Substitutions in an antibody Fv against a DUF1488 family protein

Target, a DUF1488 family protein from Lichenibacterium: MPLKPTRLPAEEERFEVRFIMREGEEEVDCFVDESAIEDLDGGEDDALVERFGRHRALFEAIASWLHDEGEIPRVELHHVVQFRER

Starting Fv: VH: QVHLVQSGSELKKPGASVKVSCKASGYSITDYSMKWVRQAPGQGLEWMGWIRAGFGMTAYAQGFTGRFVFSLDTSVDTAFLEISSLKTEDTGIYYCATSAPEEDSSGDYYVVPHAVWGRGTLVTVSS VL: QSVLTQPPSASGTPGQSVNISCSGSSSNIGRNYVYWYQQLPGTAPKLLIYRNNKRPSGVPDRFSGSKSDTSASLAISGLRSEDEADYYCATTDDSSMIMLFGGGTKLTVL

A model of the two together, with the target as the first chain:
Amino acid sequence: MPLKPTRLPAEEERFEVRFIMREGEEEVDCFVDESAIEDLDGGEDDALVERFGRHRALFEAIASWLHDEGEIPRVELHHVVQFRER
Amino acid sequence: QVHLVQSGSELKKPGASVKVSCKASGYSITDYSMKWVRQAPGQGLEWMGWIRAGFGMTAYAQGFTGRFVFSLDTSVDTAFLEISSLKTEDTGIYYCATSAPEEDSSGDYYVVPHAVWGRGTLVTVSS
Amino acid sequence: QSVLTQPPSASGTPGQSVNISCSGSSSNIGRNYVYWYQQLPGTAPKLLIYRNNKRPSGVPDRFSGSKSDTSASLAISGLRSEDEADYYCATTDDSSMIMLFGGGTKLTVL
């Protein structure tokens, strides 16, 4: 199965957001860098994690796609562009 | 279930071109990228790059950015590798590979990256 | 630009265990999943281990993978004569999703 969402809270890190997804019983660390979030949500007053949260479903879909291709699910801006052009 | 069937061996002279095919069955080639791997005689494996359906969705490893072109024909689920201006050092076996879904004993599906390989196409370039 | 370094050869006797190492860097093994392939003479590579330590269906559990920092290891226990093959590690070195193979290890079972 592709990665499944969890309800675990996302955590803001330096220049990225970390969130957890699941494959079967295994938890998988996923990441979205700041530039990918900025491209979709330029709300300068909100924390990066809050801006991530408004687009979480999209970032989860991209992370699952990367994981299926054998990559660490670290979402970057170019992945967002590639995924939306699918 | 997922199978990759590659075209037959090729014997070419330097300066010619060759087009190797890789036909997929058991899935659509739009589901995962198709990877290409070269193995020169007596040598190790080299990732050449990959192609996936969609705009600008190719990547070529260093050393494969010129004479090597990946393409797809999604209407017949076939990937192609074309090599132009063949050189003798292009001699080798060319593999295609892709990801595949698997089902565990619980009935859950997961994706195994790089799981399915073609049997390879031998390309021989000699004068 | 990074290289994955494997010993060029390894050997063991039937029933023993062997480890095949794969040394890389923080930019490849340190950040990315490691894959292992078996190539029997005259055949296409076969995936043995994906995402560091997982086995595809049909791969016996005497094959196991592990990763620590910038190195990875393939362990083969209960060696059999049919394990005589070339073994390659692989990982991604950058965000282009291009994999790099190690140089390969020729395993001889005596």

The site centers on the target's helical residues W65 to E69 and the loop that follows, from G70 to E76, with E23 and E26 nearby. Much of this surface is acidic. Binder residues carry the label HC (heavy chain) or LC (light chain), and unlabelled residues belong to the target. Numbering is sequential along each chain and follows no antibody scheme.

All structures and binding effects here are computed; none is measured. Each step is compared with the reference, the best design so far, which at first is the starting Fv.

1. What happens with LC Y to M at position 35 and R to I at position 51? LC Y35 hydrogen-bonds to the G70 backbone, while LC R51 forms a salt bridge with E23 and hydrogen-bonds to H67. Result: The calculation strongly disfavors the pair. No reliable binding pose emerges, so new contacts cannot be assigned. Losing polar anchors to hydrophobic side chains is a likely cause, though either substitution could be responsible.

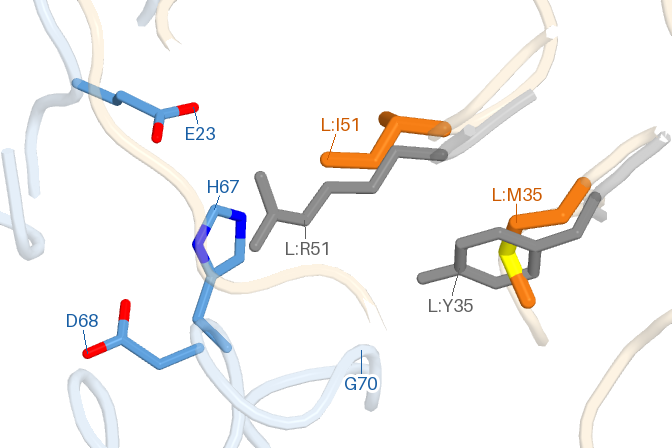
LC R51I and Y35M overlaid on the reference pose near E23, H67, D68 and G70, with old side chains gray, new ones orange and target residues blue. Dashes in these pictures mark polar contacts in a single prediction; some don't hold up in repeat predictions, and the text doesn't count them.

2. How does the design respond to HC P to L at position 113 and LC T to L at position 92? HC P113 rests against E69 and G70, and LC T92 hydrogen-bonds to E71. Result: Predicted binding is greatly reduced. The Fv cannot be placed with confidence. Leucine lacks threonine's hydroxyl and may be too bulky at either position.

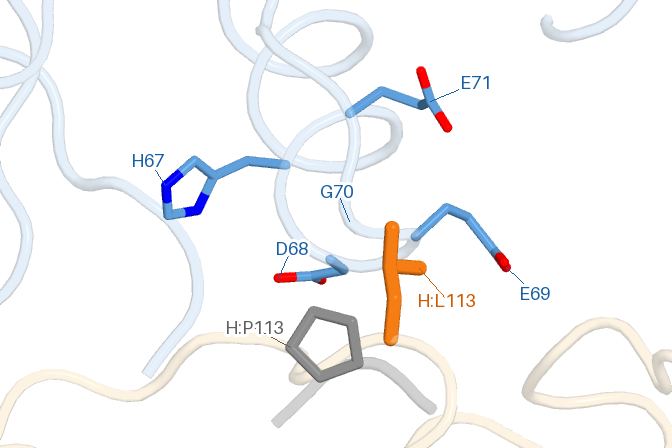
HC P113L overlaid on the reference pose beside target residues H67 to E71.

3. What follows from LC R to I at position 31 and Y to T at position 35? LC R31 lies near the similarly charged R74, and LC Y35 packs against G70 and bonds to its backbone. Result: The variant underperforms in silico. LC I31 only grazes I72 and R74, and LC T35 has no lasting contact, although HC V111 picks up M1. Losing the hold on G70 may outweigh any relief of charge repulsion.

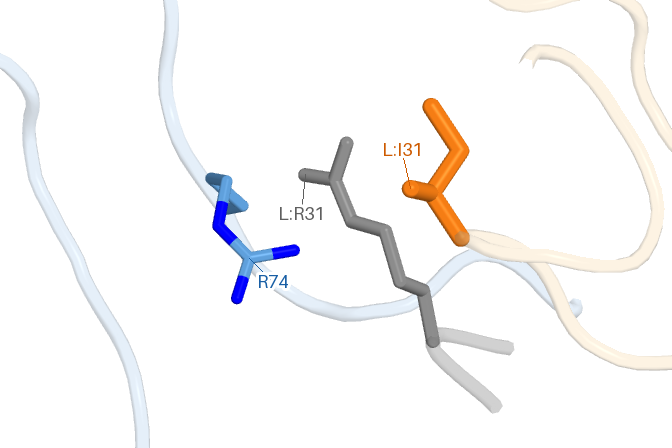
LC R31I beside the target's R74.

4. What comes of HC S to H at position 33, HC M to L at position 57 and LC S to N at position 95? HC S33 hydrogen-bonds to E69, HC M57 lies against W65 and Q82, and LC S95 brushes E76 and H78. Result: Predicted binding is improved, and this design becomes the reference. HC H33 keeps a backbone hydrogen bond to E69, packs against E69 and W65, and hydrogen-bonds to W65. HC L57 retains Q82, LC N95 stays peripheral, and HC H114 gains a bond to the E69 backbone. The new ring plausibly fits the helix more fully than serine, but its effect is not isolated.

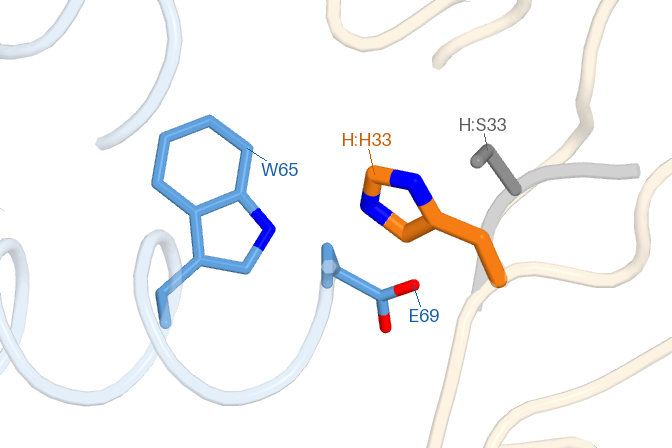
HC S33H with the target's W65 and E69.

5. What is the effect of HC R to H at position 52, HC Y to R at position 110 and LC R to K at position 31? HC R52 forms a salt bridge with E69, HC Y110 leans on E23, and LC R31 now pairs with E76. Result: This variant is expected to be a much weaker binder. The new side chains make only glancing contacts, and HC H33 loses its packing against W65. The missing salt bridges probably matter, and even lysine, with its positive charge, does not reproduce the pairing with E76.

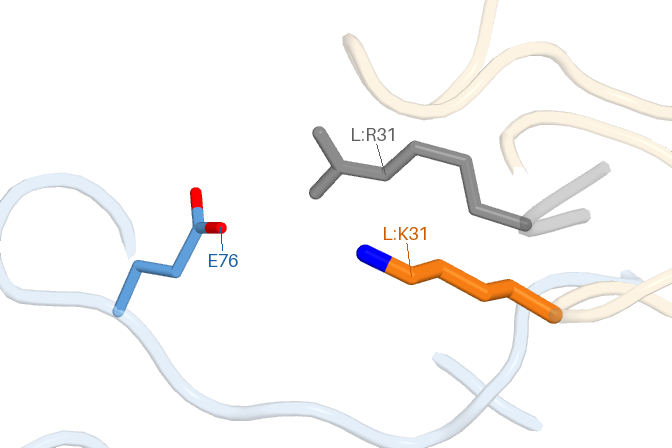
LC R31K beside the target's E76.

6. What about HC Y to F at position 109 and V to K at position 111, both in CDR-H3? HC Y109 skims E23, while HC V111 packs against D68 and bonds to E23 through its own backbone. Result: The combination is predicted to be very harmful. It yields no dependable pose. Lysine might seem suited to acidic neighbors, but a long charged chain may not fit where compact valine sits.

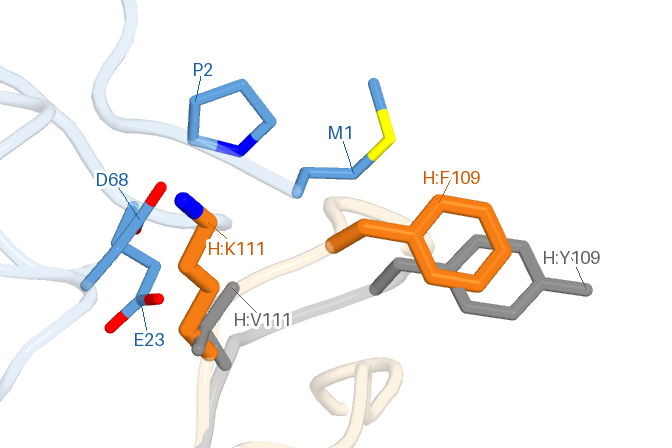
HC V111K and Y109F overlaid on the reference pose near M1, P2, E23 and D68.

7. How does CDR-H1 take HC S to A at position 28, Y to L at position 32 and H to T at position 33? HC S28 has no regular partner, HC Y32 rests on D68, and HC H33 engages W65 and E69. Result: The design underperforms by a wide margin in silico. HC T33 still bonds to E69 but misses W65, and neither HC A28 nor HC L32 holds the target. The rings at HC positions 32 and 33 seem to supply packing that smaller side chains cannot.

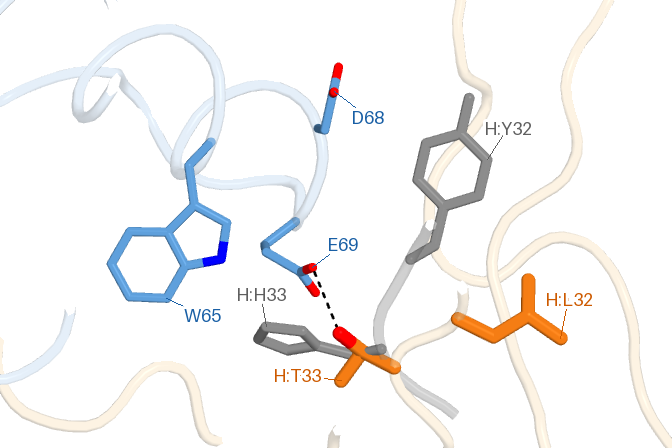
HC H33T and Y32L with W65, D68 and E69.

8. What do HC E to Y at position 103, Y to E at position 109 and H to F at position 114 do? HC E103 makes no stable contact, HC Y109 grazes E23, and HC H114 hydrogen-bonds to the E69 backbone. Result: The set is favored by the calculation and is carried forward in the reference. HC Y103 remains uninvolved, HC E109 brushes M1 and E23, and HC F114 lightly meets E69 and G70. Elsewhere, LC Y33 gains packing against H67, and HC D108 is no longer close to the similarly charged E25. These indirect shifts may help, as the direct contacts do not explain the gain.

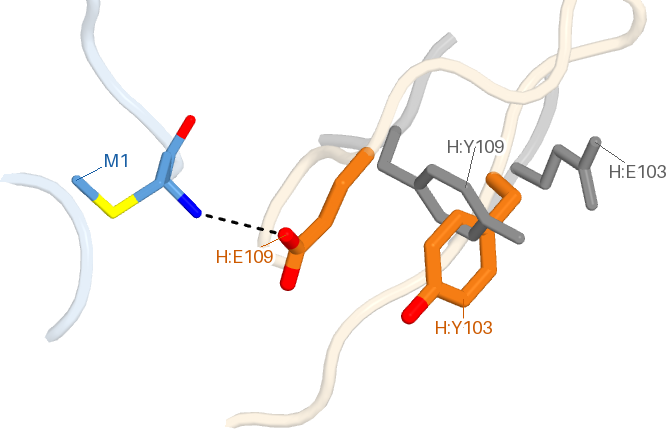
HC Y109E and E103Y with the target's M1.

9. What happens with HC H to S at position 33 and R to I at position 52? HC H33 contacts W65 and E69, and in this reference HC R52 lies against W65, near R86. Result: Predicted binding is sharply reduced. No trustworthy pose is found. Serine at HC position 33 allows a pose in the starting Fv, which casts suspicion on losing the arginine, alone or together with the histidine.

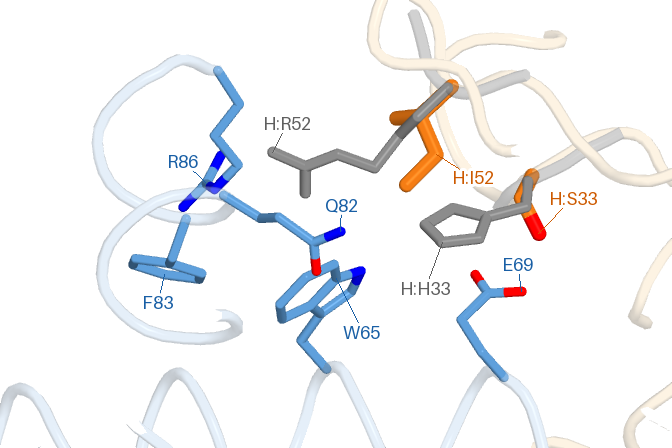
HC R52I and H33S overlaid on the reference pose near W65, E69, Q82, F83 and R86.

10. How do HC G to E at position 54, HC S to N at position 99 and LC N to H at position 32 fare? HC G54 has no consistent contact, HC S99 bonds to the D68 backbone, and LC N32 skims I72. Result: They are heavily disfavored by the calculation. HC N99 keeps the D68 bond and adds one to E69, LC H32 bonds to E71, and HC E54 finds no partner. However, HC Y32 comes off D68 and LC Y33 off H67. That lost packing, or extra negative charge near an acidic site, may cost more than the new hydrogen bonds return.

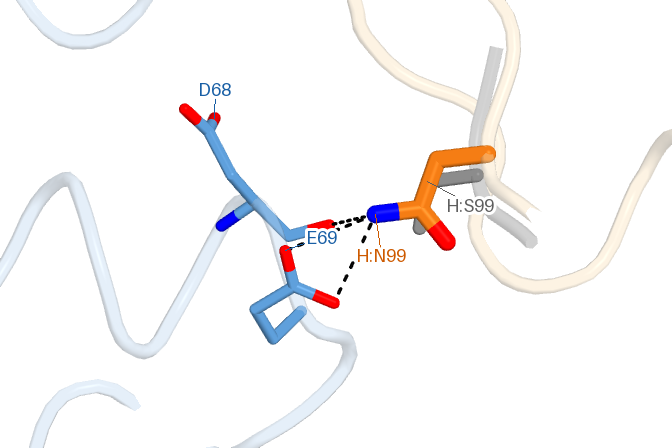
HC S99N with the target's D68 and E69.

11. What comes of LC D to Q at position 93 and I to F at position 98? Neither of these CDR-L3 residues touches the target consistently. Result: The variant outperforms the reference in silico and replaces it. LC Q93 still has no partner and LC F98 only just reaches E71, but LC N95 now packs against E76 and hydrogen-bonds to it, while its backbone bonds to H79. The substitutions may reposition the loop, and removing a negative charge could also help.

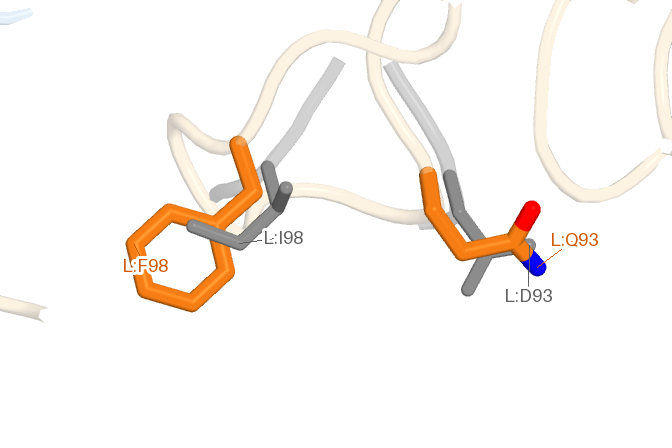
LC I98F and D93Q, with no target residue near enough to be drawn.

12. What follows from LC Y to F at position 33, R to Y at position 51 and D to N at position 94? LC Y33 lies across H67, E71 and I72, LC R51 bonds to E23 and H67, and LC D94 brushes E71. Result: A far weaker binder is expected. LC F33 keeps E71 and I72 but loses H67, LC Y51 holds H67 without the E23 salt bridge, and LC N94 is unengaged. The bridge from HC R52 to E69 also disappears, so lost charge pairing is a plausible cause.

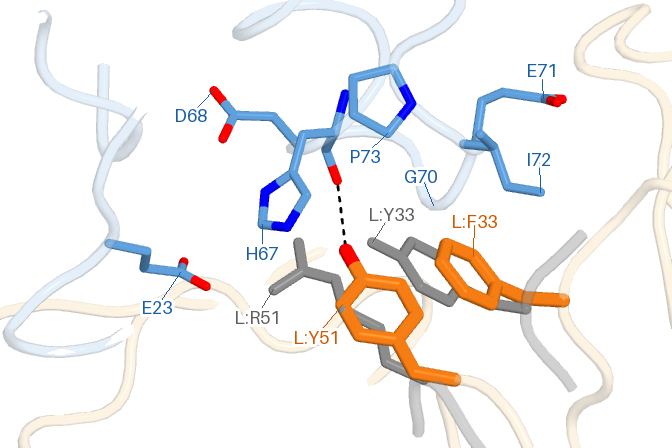
LC Y33F and R51Y among target residues including E23, H67, E71 and I72.

13. What is the effect of HC F to L at position 114, LC Y to L at position 33 and LC D to Y at position 94? HC F114 now packs against E69 and G70, LC Y33 covers H67, E71 and I72, and LC D94 grazes E71. Result: Together they are predicted to be severely harmful. The modelled complex is too uncertain to read contacts from. Leucine may be a poor stand-in for broad aromatic surfaces here.

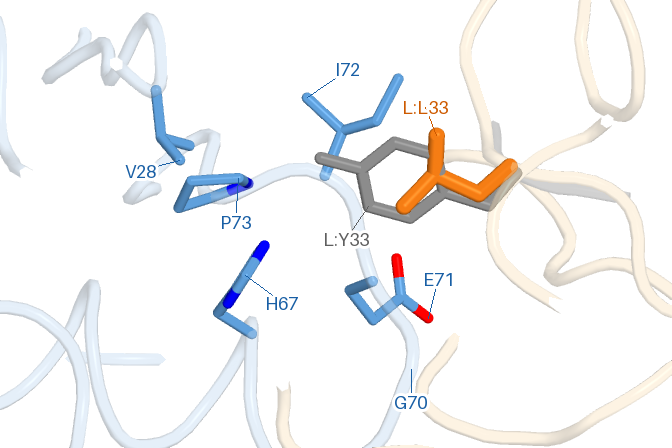
LC Y33L overlaid on the reference pose near target residues including H67, E71 and I72.

14. What if HC F to L at position 114 comes with LC Y to H at position 35 and LC D to V at position 94? HC F114 rests on E69 and G70, LC Y35 bonds to the G70 backbone, and LC D94 skims E71. Result: Predicted binding is reduced. LC H35 preserves the G70 contacts, but HC L114 and LC V94 hold nothing steadily. LC T92 loses its bond to E71 and LC N95 releases E76. New backbone bonds on the target, from HC K35 to E69 and LC N32 to I72, apparently do not compensate.

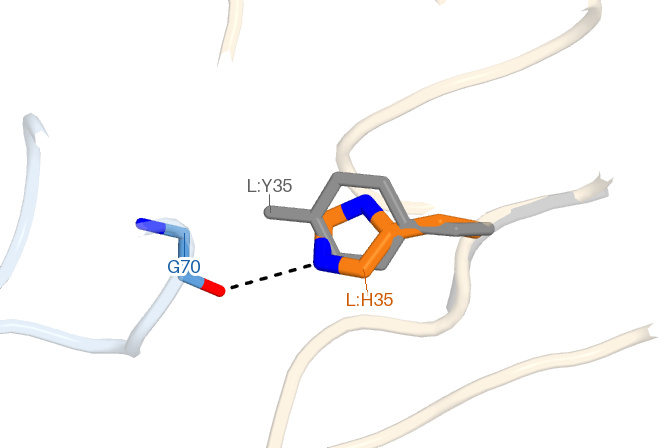
LC Y35H beside the target's G70.

15. How does the design respond to HC S to R at position 99, LC Y to V at position 33 and LC M to Q at position 97? HC S99 bonds to the D68 backbone, LC Y33 spans H67, E71 and I72, and LC M97 nestles among W65, L66, E69 and E71. Result: The calculation disfavors it strongly. No credible pose is obtained. Crowding by arginine, loss of the ring and a polar amide beside W65 and L66 could each contribute.

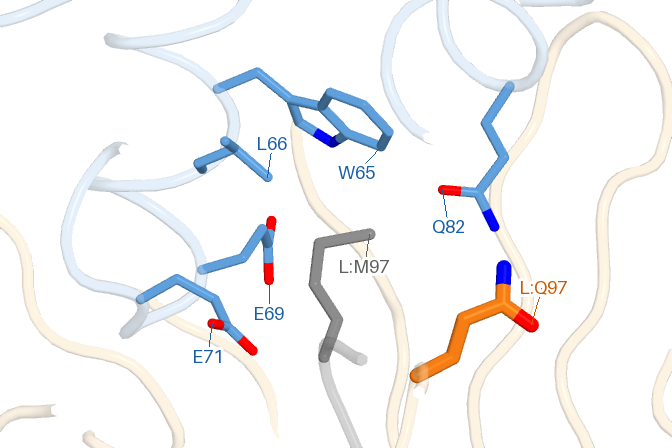
LC M97Q overlaid on the reference pose near W65, L66, E69, E71 and Q82.

16. What do HC Y to D at position 32, HC S to N at position 99 and LC R to I at position 31 do? HC Y32 leans on D68, HC S99 bonds to the D68 backbone, and LC R31 contacts R74 and pairs with E76. Result: The variant greatly underperforms in silico. HC D32 puts a negative charge near E69, and LC I31 merely brushes I72. HC N99 again adds a bond to E69, but HC H33 and HC R52 lose theirs. Repulsion and broken salt bridges probably both count.

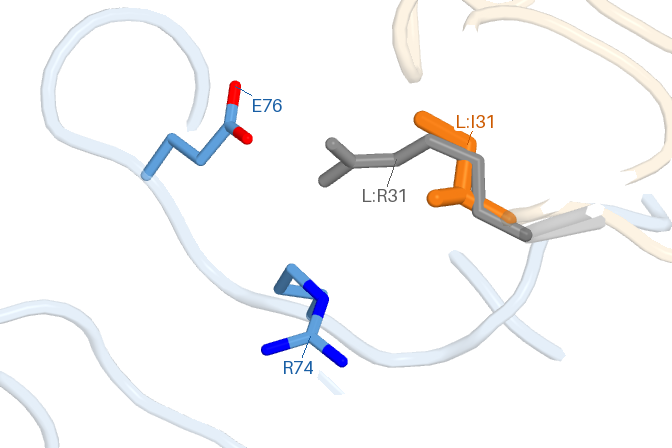
LC R31I with the target's R74 and E76.

The best design overall is the reference from step 11: VH: QVHLVQSGSELKKPGASVKVSCKASGYSITDYHMKWVRQAPGQGLEWMGWIRAGFGLTAYAQGFTGRFVFSLDTSVDTAFLEISSLKTEDTGIYYCATSAPEYDSSGDEYVVPFAVWGRGTLVTVSS VL: QSVLTQPPSASGTPGQSVNISCSGSSSNIGRNYVYWYQQLPGTAPKLLIYRNNKRPSGVPDRFSGSKSDTSASLAISGLRSEDEADYYCATTQDNSMFMLFGGGTKLTVL

It carries HC S33H, M57L, E103Y, Y109E and H114F, with LC D93Q, S95N and I98F. It is expected to be a much stronger binder than the starting Fv, although its interface is predicted with only moderate confidence.

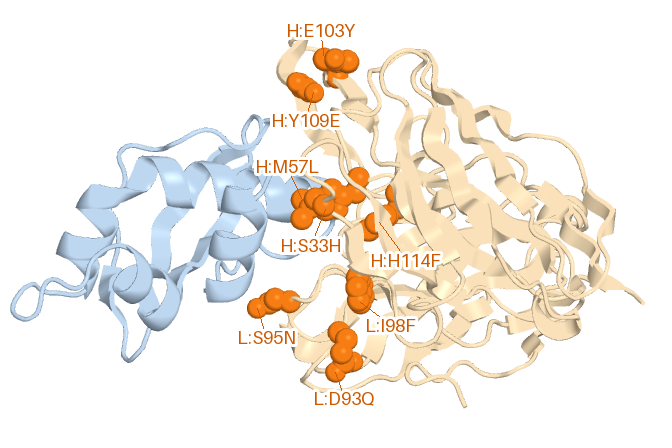
The whole final complex, with the target pale blue, the binder pale orange and side chains that differ from the start as orange spheres.

What this target wants must be inferred from grouped substitutions, so no single preference is proven. The predictions favor positive side chains facing its acids: HC K35 and HC R52 at E69, LC R51 at E23, LC K54 at E26 and LC R31 at E76. They favor rings along the helix end and adjoining loop: HC H33 at W65, HC Y32 at D68, HC F114 and LC Y35 at G70, and LC Y33 across H67, E71 and I72. Between these, they favor small polar residues at HC S99, LC T92 and LC N95, compact nonpolar ones at HC V111 and HC P113, and a flexible hydrophobic chain at LC M97.

The predictions disfavor combinations that remove the interface arginines, trade contacting rings for smaller side chains, enlarge the compact residues or place an acid beside E69. Extra hydrogen bonds do not by themselves improve predicted binding. Positions with little direct contact in CDR-H3 and CDR-L3 appear worth varying, provided the central packing and salt bridges stay in place.